Engineer: The target is arsenate reductase from Alphaproteobacteria, with this sequence: MINIYGLKNCDSCRKAIKWLNDNNHSYEFFDFKKNSITKDKIKEWLKVHGIDKILNKKSTTWRQLDQNLRDNYESDALTILENFPTLIKRPFWEINSKTLKTLEPGFLDEQKKYLEELKK

The starting minibinder is: NNYYQKYYYNKYKKIIIKLNRIIQKLTDLDQAQGAGGEAGRRRRRMRRRVRRRIRRASRLQRRFQ

Co-folded model of the target and the binder:
């Protein structure tokens, strides 16, 4: 079971959903603005990928953060992502309710290849 | 390194986070309702006030790094 987290108005998320449908993958979509992410789940995501693979520094949310928060993002990763989930790179993936190191956030050829291999 | 230093550093961090959440909420409303008009002007004034409070809290936090 594929879980995909993101925002409905995000281009990468829309492309991922279209691709999943076109390739007959079963999935569930979770909108960051409508669904709270538990602290325990964010801890798991950080443990598996690390903050640098998860953090979206290209977002307006990042640019609006106070400089002290930005300067200390590594040590404050859990607190920052809990309070500002739009900083999480999207789409974010889980397989059977667990994120995998081999399935990093985003929607590039790497993710497509891995998801196709799961069908086998 | 002492308890006093850590206590106030974390206190100001929590204040800064709360104030940044207000900035995010005001930005989200501009995106949903448009940034113009009287409502947009009110939100811009509020953002300026909140950012001044953030700057003050940030200066205080740096004292306790």
């Amino acid at each position: 079971m594929i879980n995909i987290y993101g925002l409905k108005n995000c281009d990468s998320c829309r492309k991922a959903i279209k691709w999943l449908n076109d390739n007959n993958h079963s999935y569930e979509f979770f909108d960051f603005k409508k669904n709270s992410i538990t602290k325990d789940k964010i801890k798991e995501w950080l443990k598996v990928h690390g903050i640098d693979k998860i953090l979206n520094k290209k977002s307006t949310t990042w640019r609006q953060l106070d400089q002290n928060l930005r300067d200390n993002y590594e040590s404050d990763a859990l607190t920052i992502l809990e309070n500002f989930p739009t900083l999480i790179k999207r789409p974010f993936w889980e397989i059977n309710s667990k994120t995998l190191k081999t399935l990093e956030p985003g929607f590039l050829d790497e993710q497509k290849k891995y998801l196709e291999e799961l069908k086998k | 390194n002492n308890y006093y230093q850590k206590y106030y550093y974390n206190k100001y961090k929590k204040i800064i986070i709360k104030l940044n959440r207000i900035i995010q909420k005001l930005t989200d409303l501009d995106q949903a309702q448009g940034a113009g008009g009287e409502a947009g002007r009110r939100r811009r004034r509020m953002r300026r006030r909140v950012r001044r409070r953030i700057r003050r809290a940030s200066r205080l936090q740096r004292r306790f790094q």

Analyst: All structures and binding effects here are computed, not measured.

Engineer: Is N20A/R62I expected to bind less well than the starting design, our first reference?

Analyst: Yes, weaker binding is predicted. In the binder's first helix, Asn20 hydrogen-bonds to the backbone of target Gln64 and Asp66 and rests against Leu65 and Phe84. Alanine keeps only the Phe84 contact, and binder Ile23 and Thr27 lose target Gln64. Position 62 merely grazes target Asn68 either way, so Asn20 is the likelier cause.

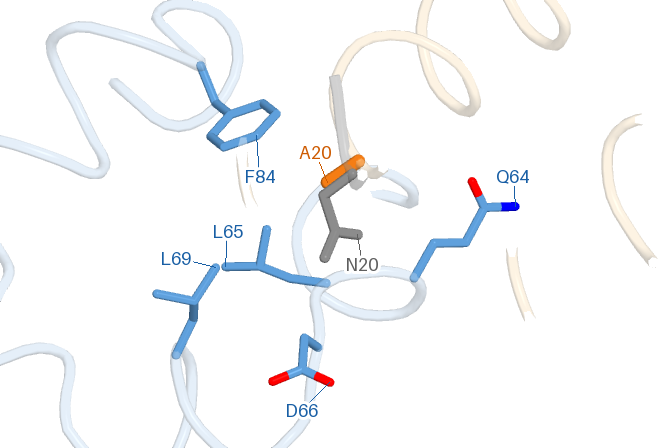
N20A beside target Gln64, Asp66 and Phe84, with the old side chain gray, the new one orange and target residues blue. These views use one predicted model apiece and draw its polar contacts as dashes; the description keeps to bonds found in a majority of the models.

Engineer: Rate N20K/I23M as positive, negative or null for predicted affinity.

Analyst: Strongly negative, most likely. No reliable complex is predicted. Lysine probably cannot reproduce the short amide's backbone bonds, while methionine alters the binder's packing against target Gln64. Either could be responsible.

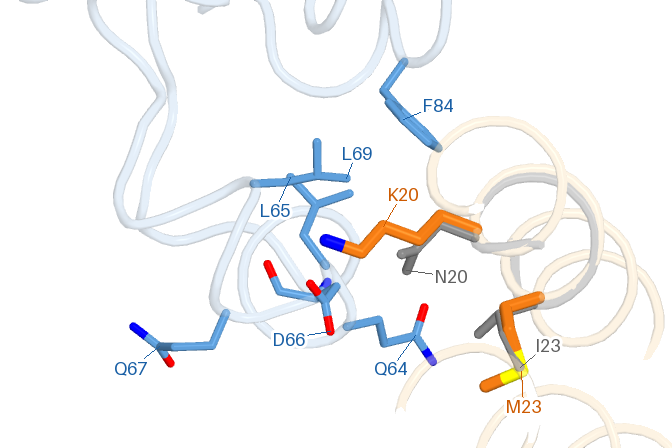
N20K/I23M, overlaid on the reference pose, near target Gln64, Asp66 and Phe84.

Engineer: What does I23P/R62D do to predicted binding?

Analyst: It weakens it sharply, leaving the docking uncertain. Proline may distort the first helix where it meets target Gln64, and R62D reverses a charge on the second helix. Their effects can't be separated.

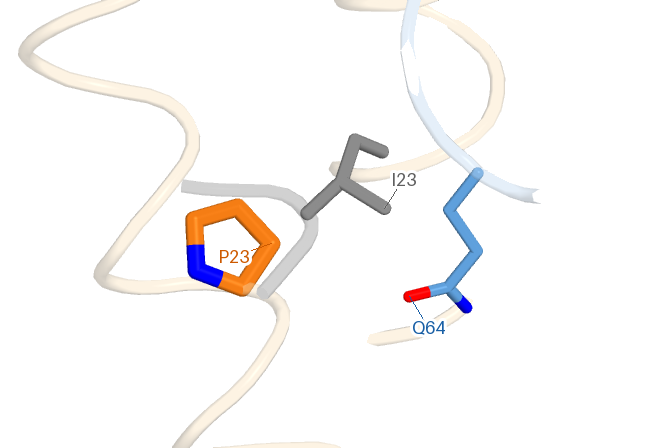
I23P, overlaid on the reference pose, near target Gln64.

Engineer: Label Y9L as a predicted gain, loss or neutral change.

Analyst: A large loss, with no dependable binding arrangement. Binder Tyr9, early in the first helix, only brushes target Asn72, so its contacts don't explain this.

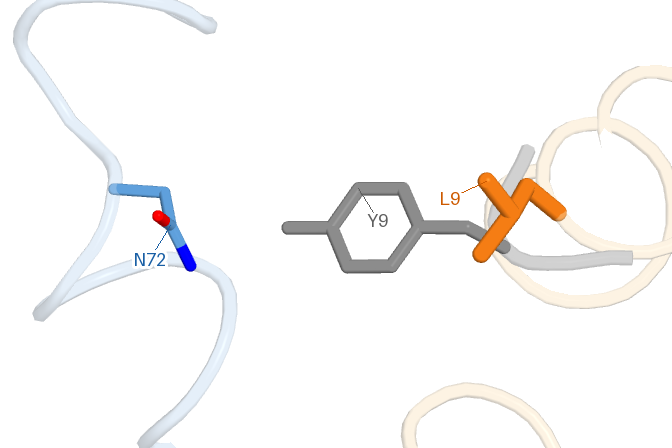
Y9L near target Asn72.

Engineer: Is predicted binding lower or higher after R21Y?

Analyst: Much lower, and the model cannot place the binder reliably. Binder Arg21 hydrogen-bonds to target Asn83 and lies against both it and Phe84. A rigid ring presumably fits here less well than a flexible, positively charged chain.

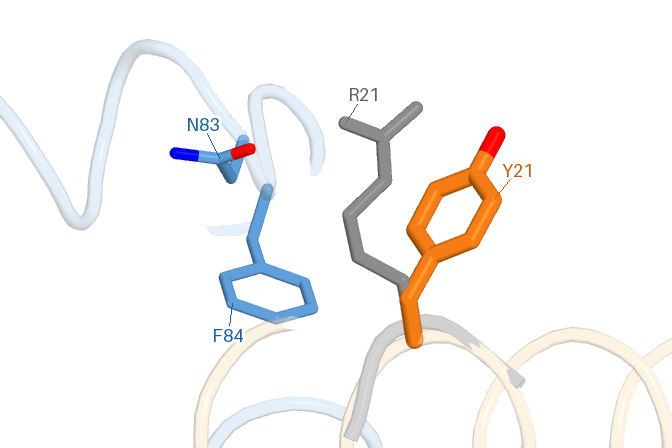
R21Y near target Asn83 and Phe84.

Engineer: Is weaker binding predicted with S58D?

Analyst: Yes, it is predicted to be far weaker, with no trustworthy complex. Ser58, on the binder's second helix, hydrogen-bonds to target Asp66, and its backbone bonds to Asn68. Aspartate would set one negative charge beside another, probably replacing attraction with repulsion.

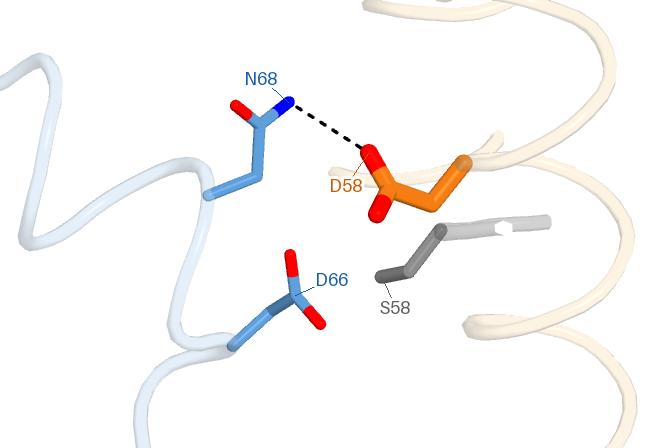
S58D near target Asp66 and Asn68.

Engineer: How would you rate N20D/I54H for computed affinity?

Analyst: Very negative, most likely, with the docking unresolved. Aspartate lacks the amide hydrogens binder Asn20 can donate to the target backbone. Histidine puts a ring where binder Ile54 packs against target Asp66. Both could contribute.

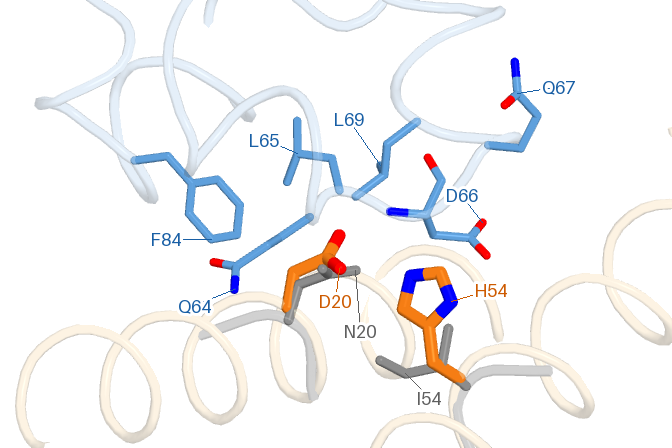
N20D/I54H, overlaid on the reference pose, near target Gln64, Asp66 and Phe84.

Engineer: What does S58A do?

Analyst: It greatly weakens predicted binding, and no convincing complex forms. Alanine removes only serine's hydroxyl, which suggests that the hydrogen bond to target Asp66 matters in itself.

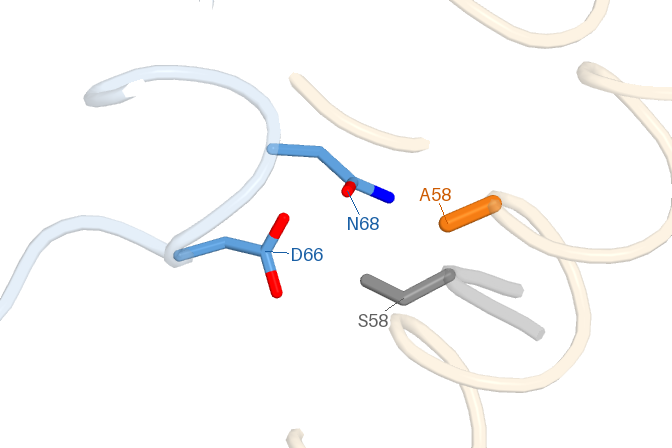
S58A near target Asp66 and Asn68.

Engineer: Is R21K/L29E a gain, a loss or neutral?

Analyst: A predicted gain, and it becomes the reference. Binder Lys21 preserves arginine's bond to target Asn83 and its packing on Asn83 and Phe84. Binder Gln24 adds a hydrogen bond to target Thr86. Position 29 has no lasting target contact before or after, and neither mutation can take sole credit.

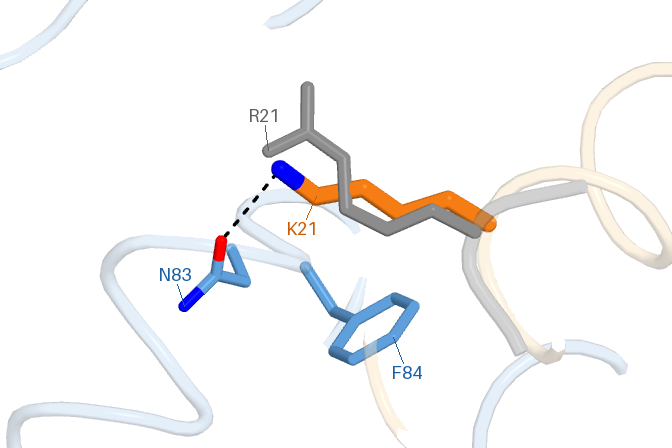
R21K near target Asn83 and Phe84.

Engineer: Does I23K lower or raise predicted binding?

Analyst: It lowers it greatly. Lysine trades isoleucine's packing on target Gln64 for a bond to that residue's backbone. Binder Asn20 meanwhile loses both backbone bonds and its contact with target Leu65. The new bond seems to come at the expense of a more valuable network.

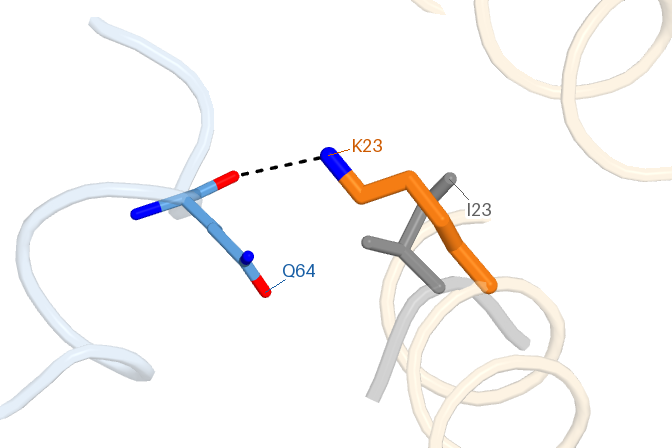
I23K near target Gln64.

Engineer: Is K13Q expected to bind less well than the reference?

Analyst: No, better binding is expected, so it is carried forward. Binder Lys13's salt bridge with target Asp76 becomes a neutral hydrogen bond, and binder Tyr9 now bonds to Asp76 too, though binder Ser58 loses its bond to target Asn68. Glutamine may let two donors share the carboxylate.

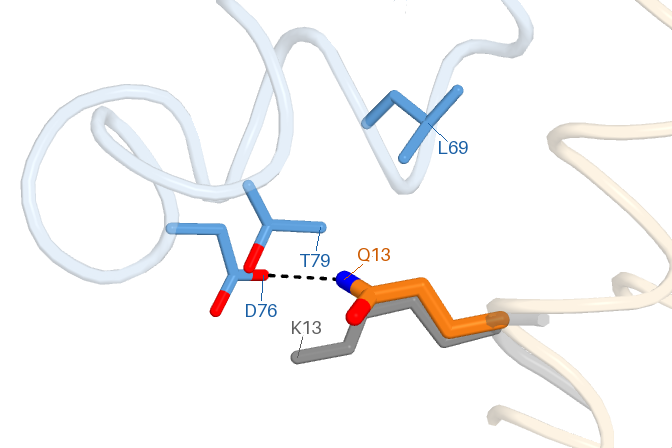
K13Q near target Leu69, Asp76 and Thr79.

Engineer: Is I16V/Q61M positive, negative or null for predicted affinity?

Analyst: Null, most likely, so the reference stands. Binder Val16 still packs on target Asp66 and Leu69 as isoleucine does, while binder Met61 replaces a hydrogen bond to target Asn68 with packing. Bonds from binder Ser58 and Gln65 to target Asn68 and Asn72, respectively, may compensate.

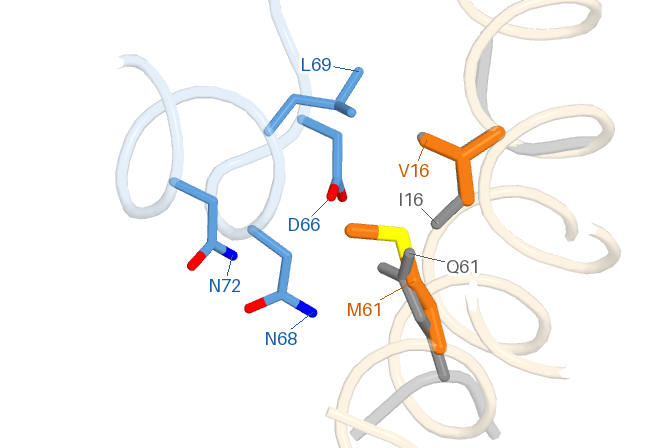
I16V/Q61M near target Asp66, Asn68 and Leu69.

Engineer: What does I23V/R62H do?

Analyst: It weakens modelled binding severely. Valine still packs on target Gln64, but binder Arg62 hydrogen-bonds to target Asn68 in this reference, and histidine hardly reaches it. The salt bridge from binder Asp28 to target Lys33 also goes. Which mutation costs more is unclear.

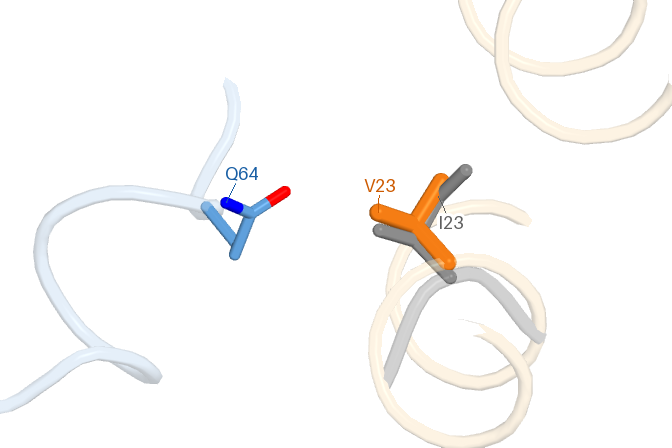
I23V near target Gln64.

Engineer: Which label fits Y9G/N20L: gain, loss or neutral?

Analyst: A predicted loss. Glycine gives up the bond to target Asp76. Leucine keeps the packing on target Leu65 and Phe84, but its side chain cannot hydrogen-bond to the backbone. Binder Ile16 and Ile17 also lose target Leu69. Nonpolar contact alone seems insufficient at position 20, though Y9G clouds that inference.

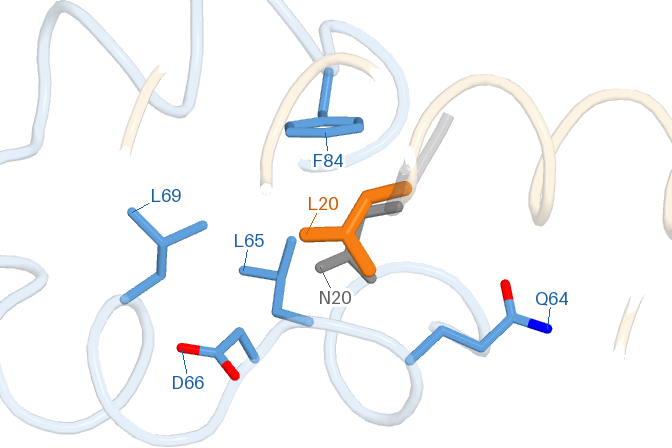
N20L near target Leu65, Asp66 and Phe84.

Engineer: Is computed binding lower or higher after S58H/Q65L?

Analyst: Lower. Histidine keeps the bond to target Asp66 and packs on Asp66 and Asn68, but the backbone bond to Asn68 is absent. Position 65, at the binder's tip, loses its faint target contacts. The first helix gains some contacts and loses others, including Tyr9's bond to target Asp76, so the larger ring may be shifting the binder.

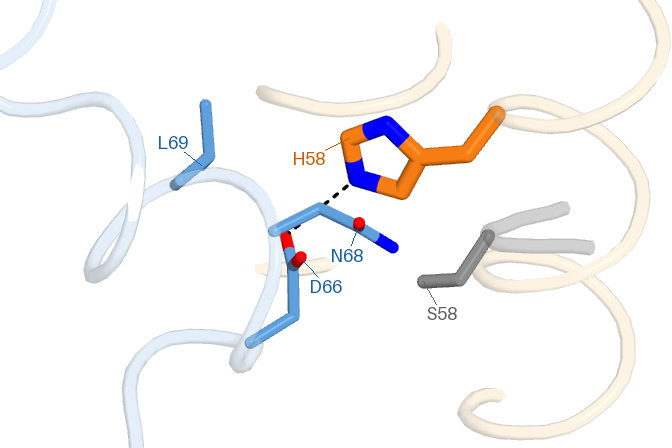
S58H near target Asp66, Asn68 and Leu69.

Engineer: Is poorer binding expected from I16L/K21E?

Analyst: Yes, much poorer. Binder Leu16 keeps target Asp66 but loses Leu69. Binder Glu21 reverses the charge and loses target Asn83, retaining only Phe84, while binder Asn20 drops its bond to target Gln64. This fits a preference for a positive donor at 21, though both mutations remove contacts.

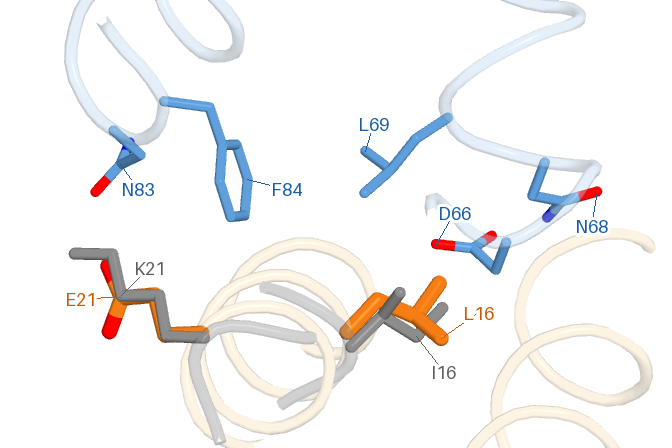
I16L/K21E near target Asp66, Leu69, Asn83 and Phe84.

Engineer: Rate Q5N/I54T for predicted affinity.

Analyst: Positive, most likely, and this candidate becomes the reference. Binder Thr54 packs on target Asp66 as isoleucine does, and a smaller, polar side chain may suit that charged neighbor. Position 5 stays clear of the target. Binder Gln65 gains a bond to target Asn72, while binder Asp28 loses its salt bridge to target Lys33. Neither mutation is isolated.

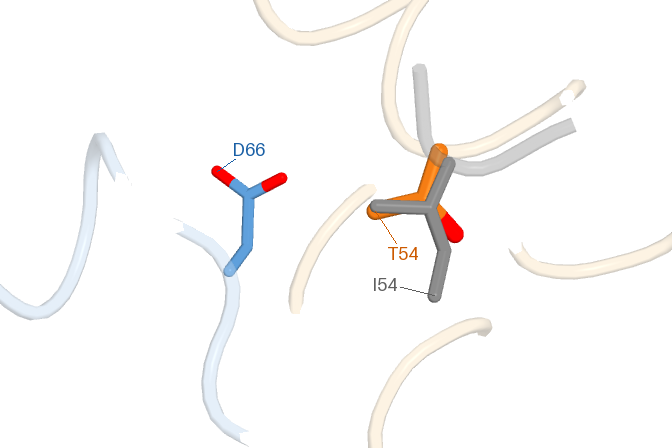
I54T near target Asp66.

Engineer: What does Q65N do to predicted binding?

Analyst: Nothing notable, so the reference stays. The shorter amide loses the hydrogen bond and only skims target Asn72, suggesting that this bond at the binder's tip adds little.

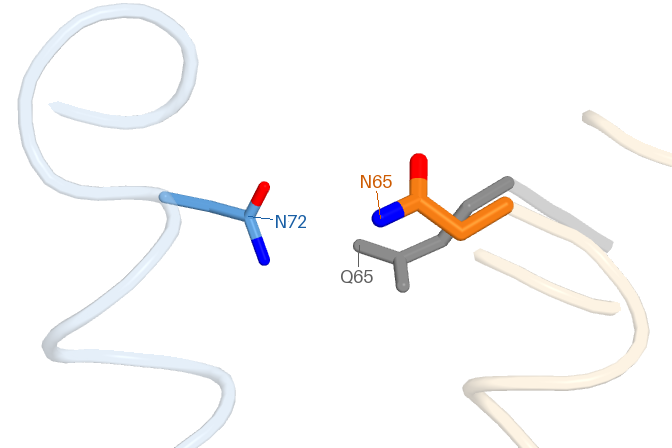
Q65N near target Asn72.

Engineer: Gain, loss or neutral for I17L/Q65N?

Analyst: A predicted loss. Q65N again gives up the bond to target Asn72, but is neutral alone, which points to I17L. Binder Ile17 packs on target Leu69, Asn83 and Phe84, whereas leucine exchanges Phe84 for Thr79. Isoleucine's branching apparently fits the aromatic ring better.

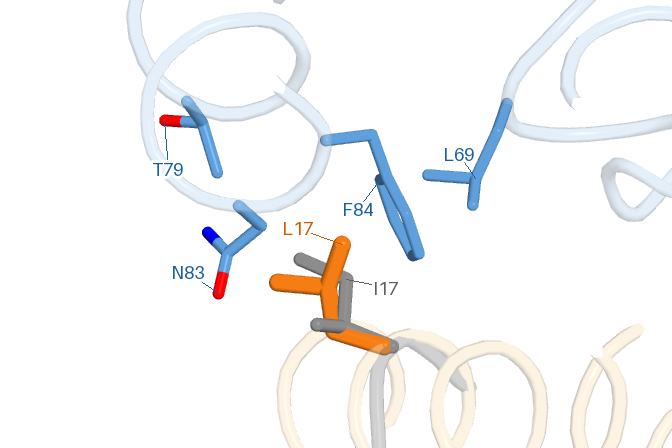
I17L near target Leu69, Thr79, Asn83 and Phe84.

Engineer: Which design comes out best overall?

Analyst: The one carrying Q5N/K13Q/R21K/L29E/I54T. It is predicted to bind far better than the start, with a confidently modelled interface. Its sequence is: NNYYNKYYYNKYQKIIIKLNKIIQKLTDEDQAQGAGGEAGRRRRRMRRRVRRRTRRASRLQRRFQ

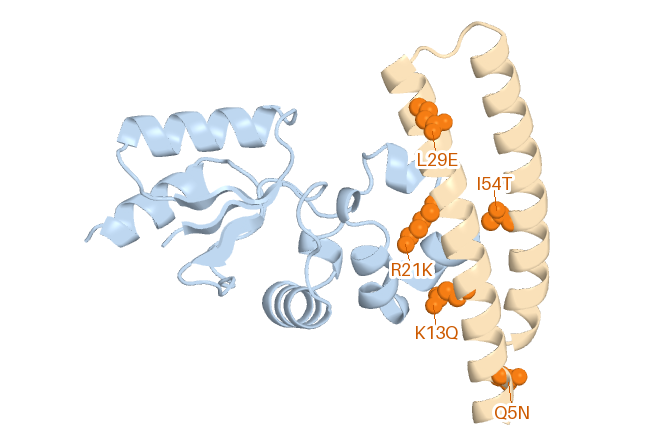
The final complex, with the target pale blue, the binder pale orange and side chains that differ from the start as orange spheres.

Engineer: What does this target want from a binder?

Analyst: The predictions favor a precise polar grip on the target's Gln64 to Asn68 stretch. On the binder, that means Asn20 bonding to the target backbone, a small donor such as Ser58 facing target Asp66, and Thr54 alongside. They also favor branched nonpolar side chains on the first helix: Ile17 against target Leu69 and Phe84, Ile23 against target Gln64, and isoleucine or valine at 16.

Around that core, they favor binder Tyr9 and Gln13 sharing target Asp76, and a flexible positive residue at 21 for target Asn83. The best design also keeps binder Gln24 bonded to target Thr61 and Thr86, Thr27 to target Gln64, and Arg62 to target Asn68. Binder positions 61 and 65 appear more forgiving.

The predictions argue against leucine at 9 or 17, tyrosine at 21, lysine at 23, and aspartate or alanine at 58. Replacing Asn20 or putting an acid at 21 also looks unfavorable, though that evidence comes only from paired mutations.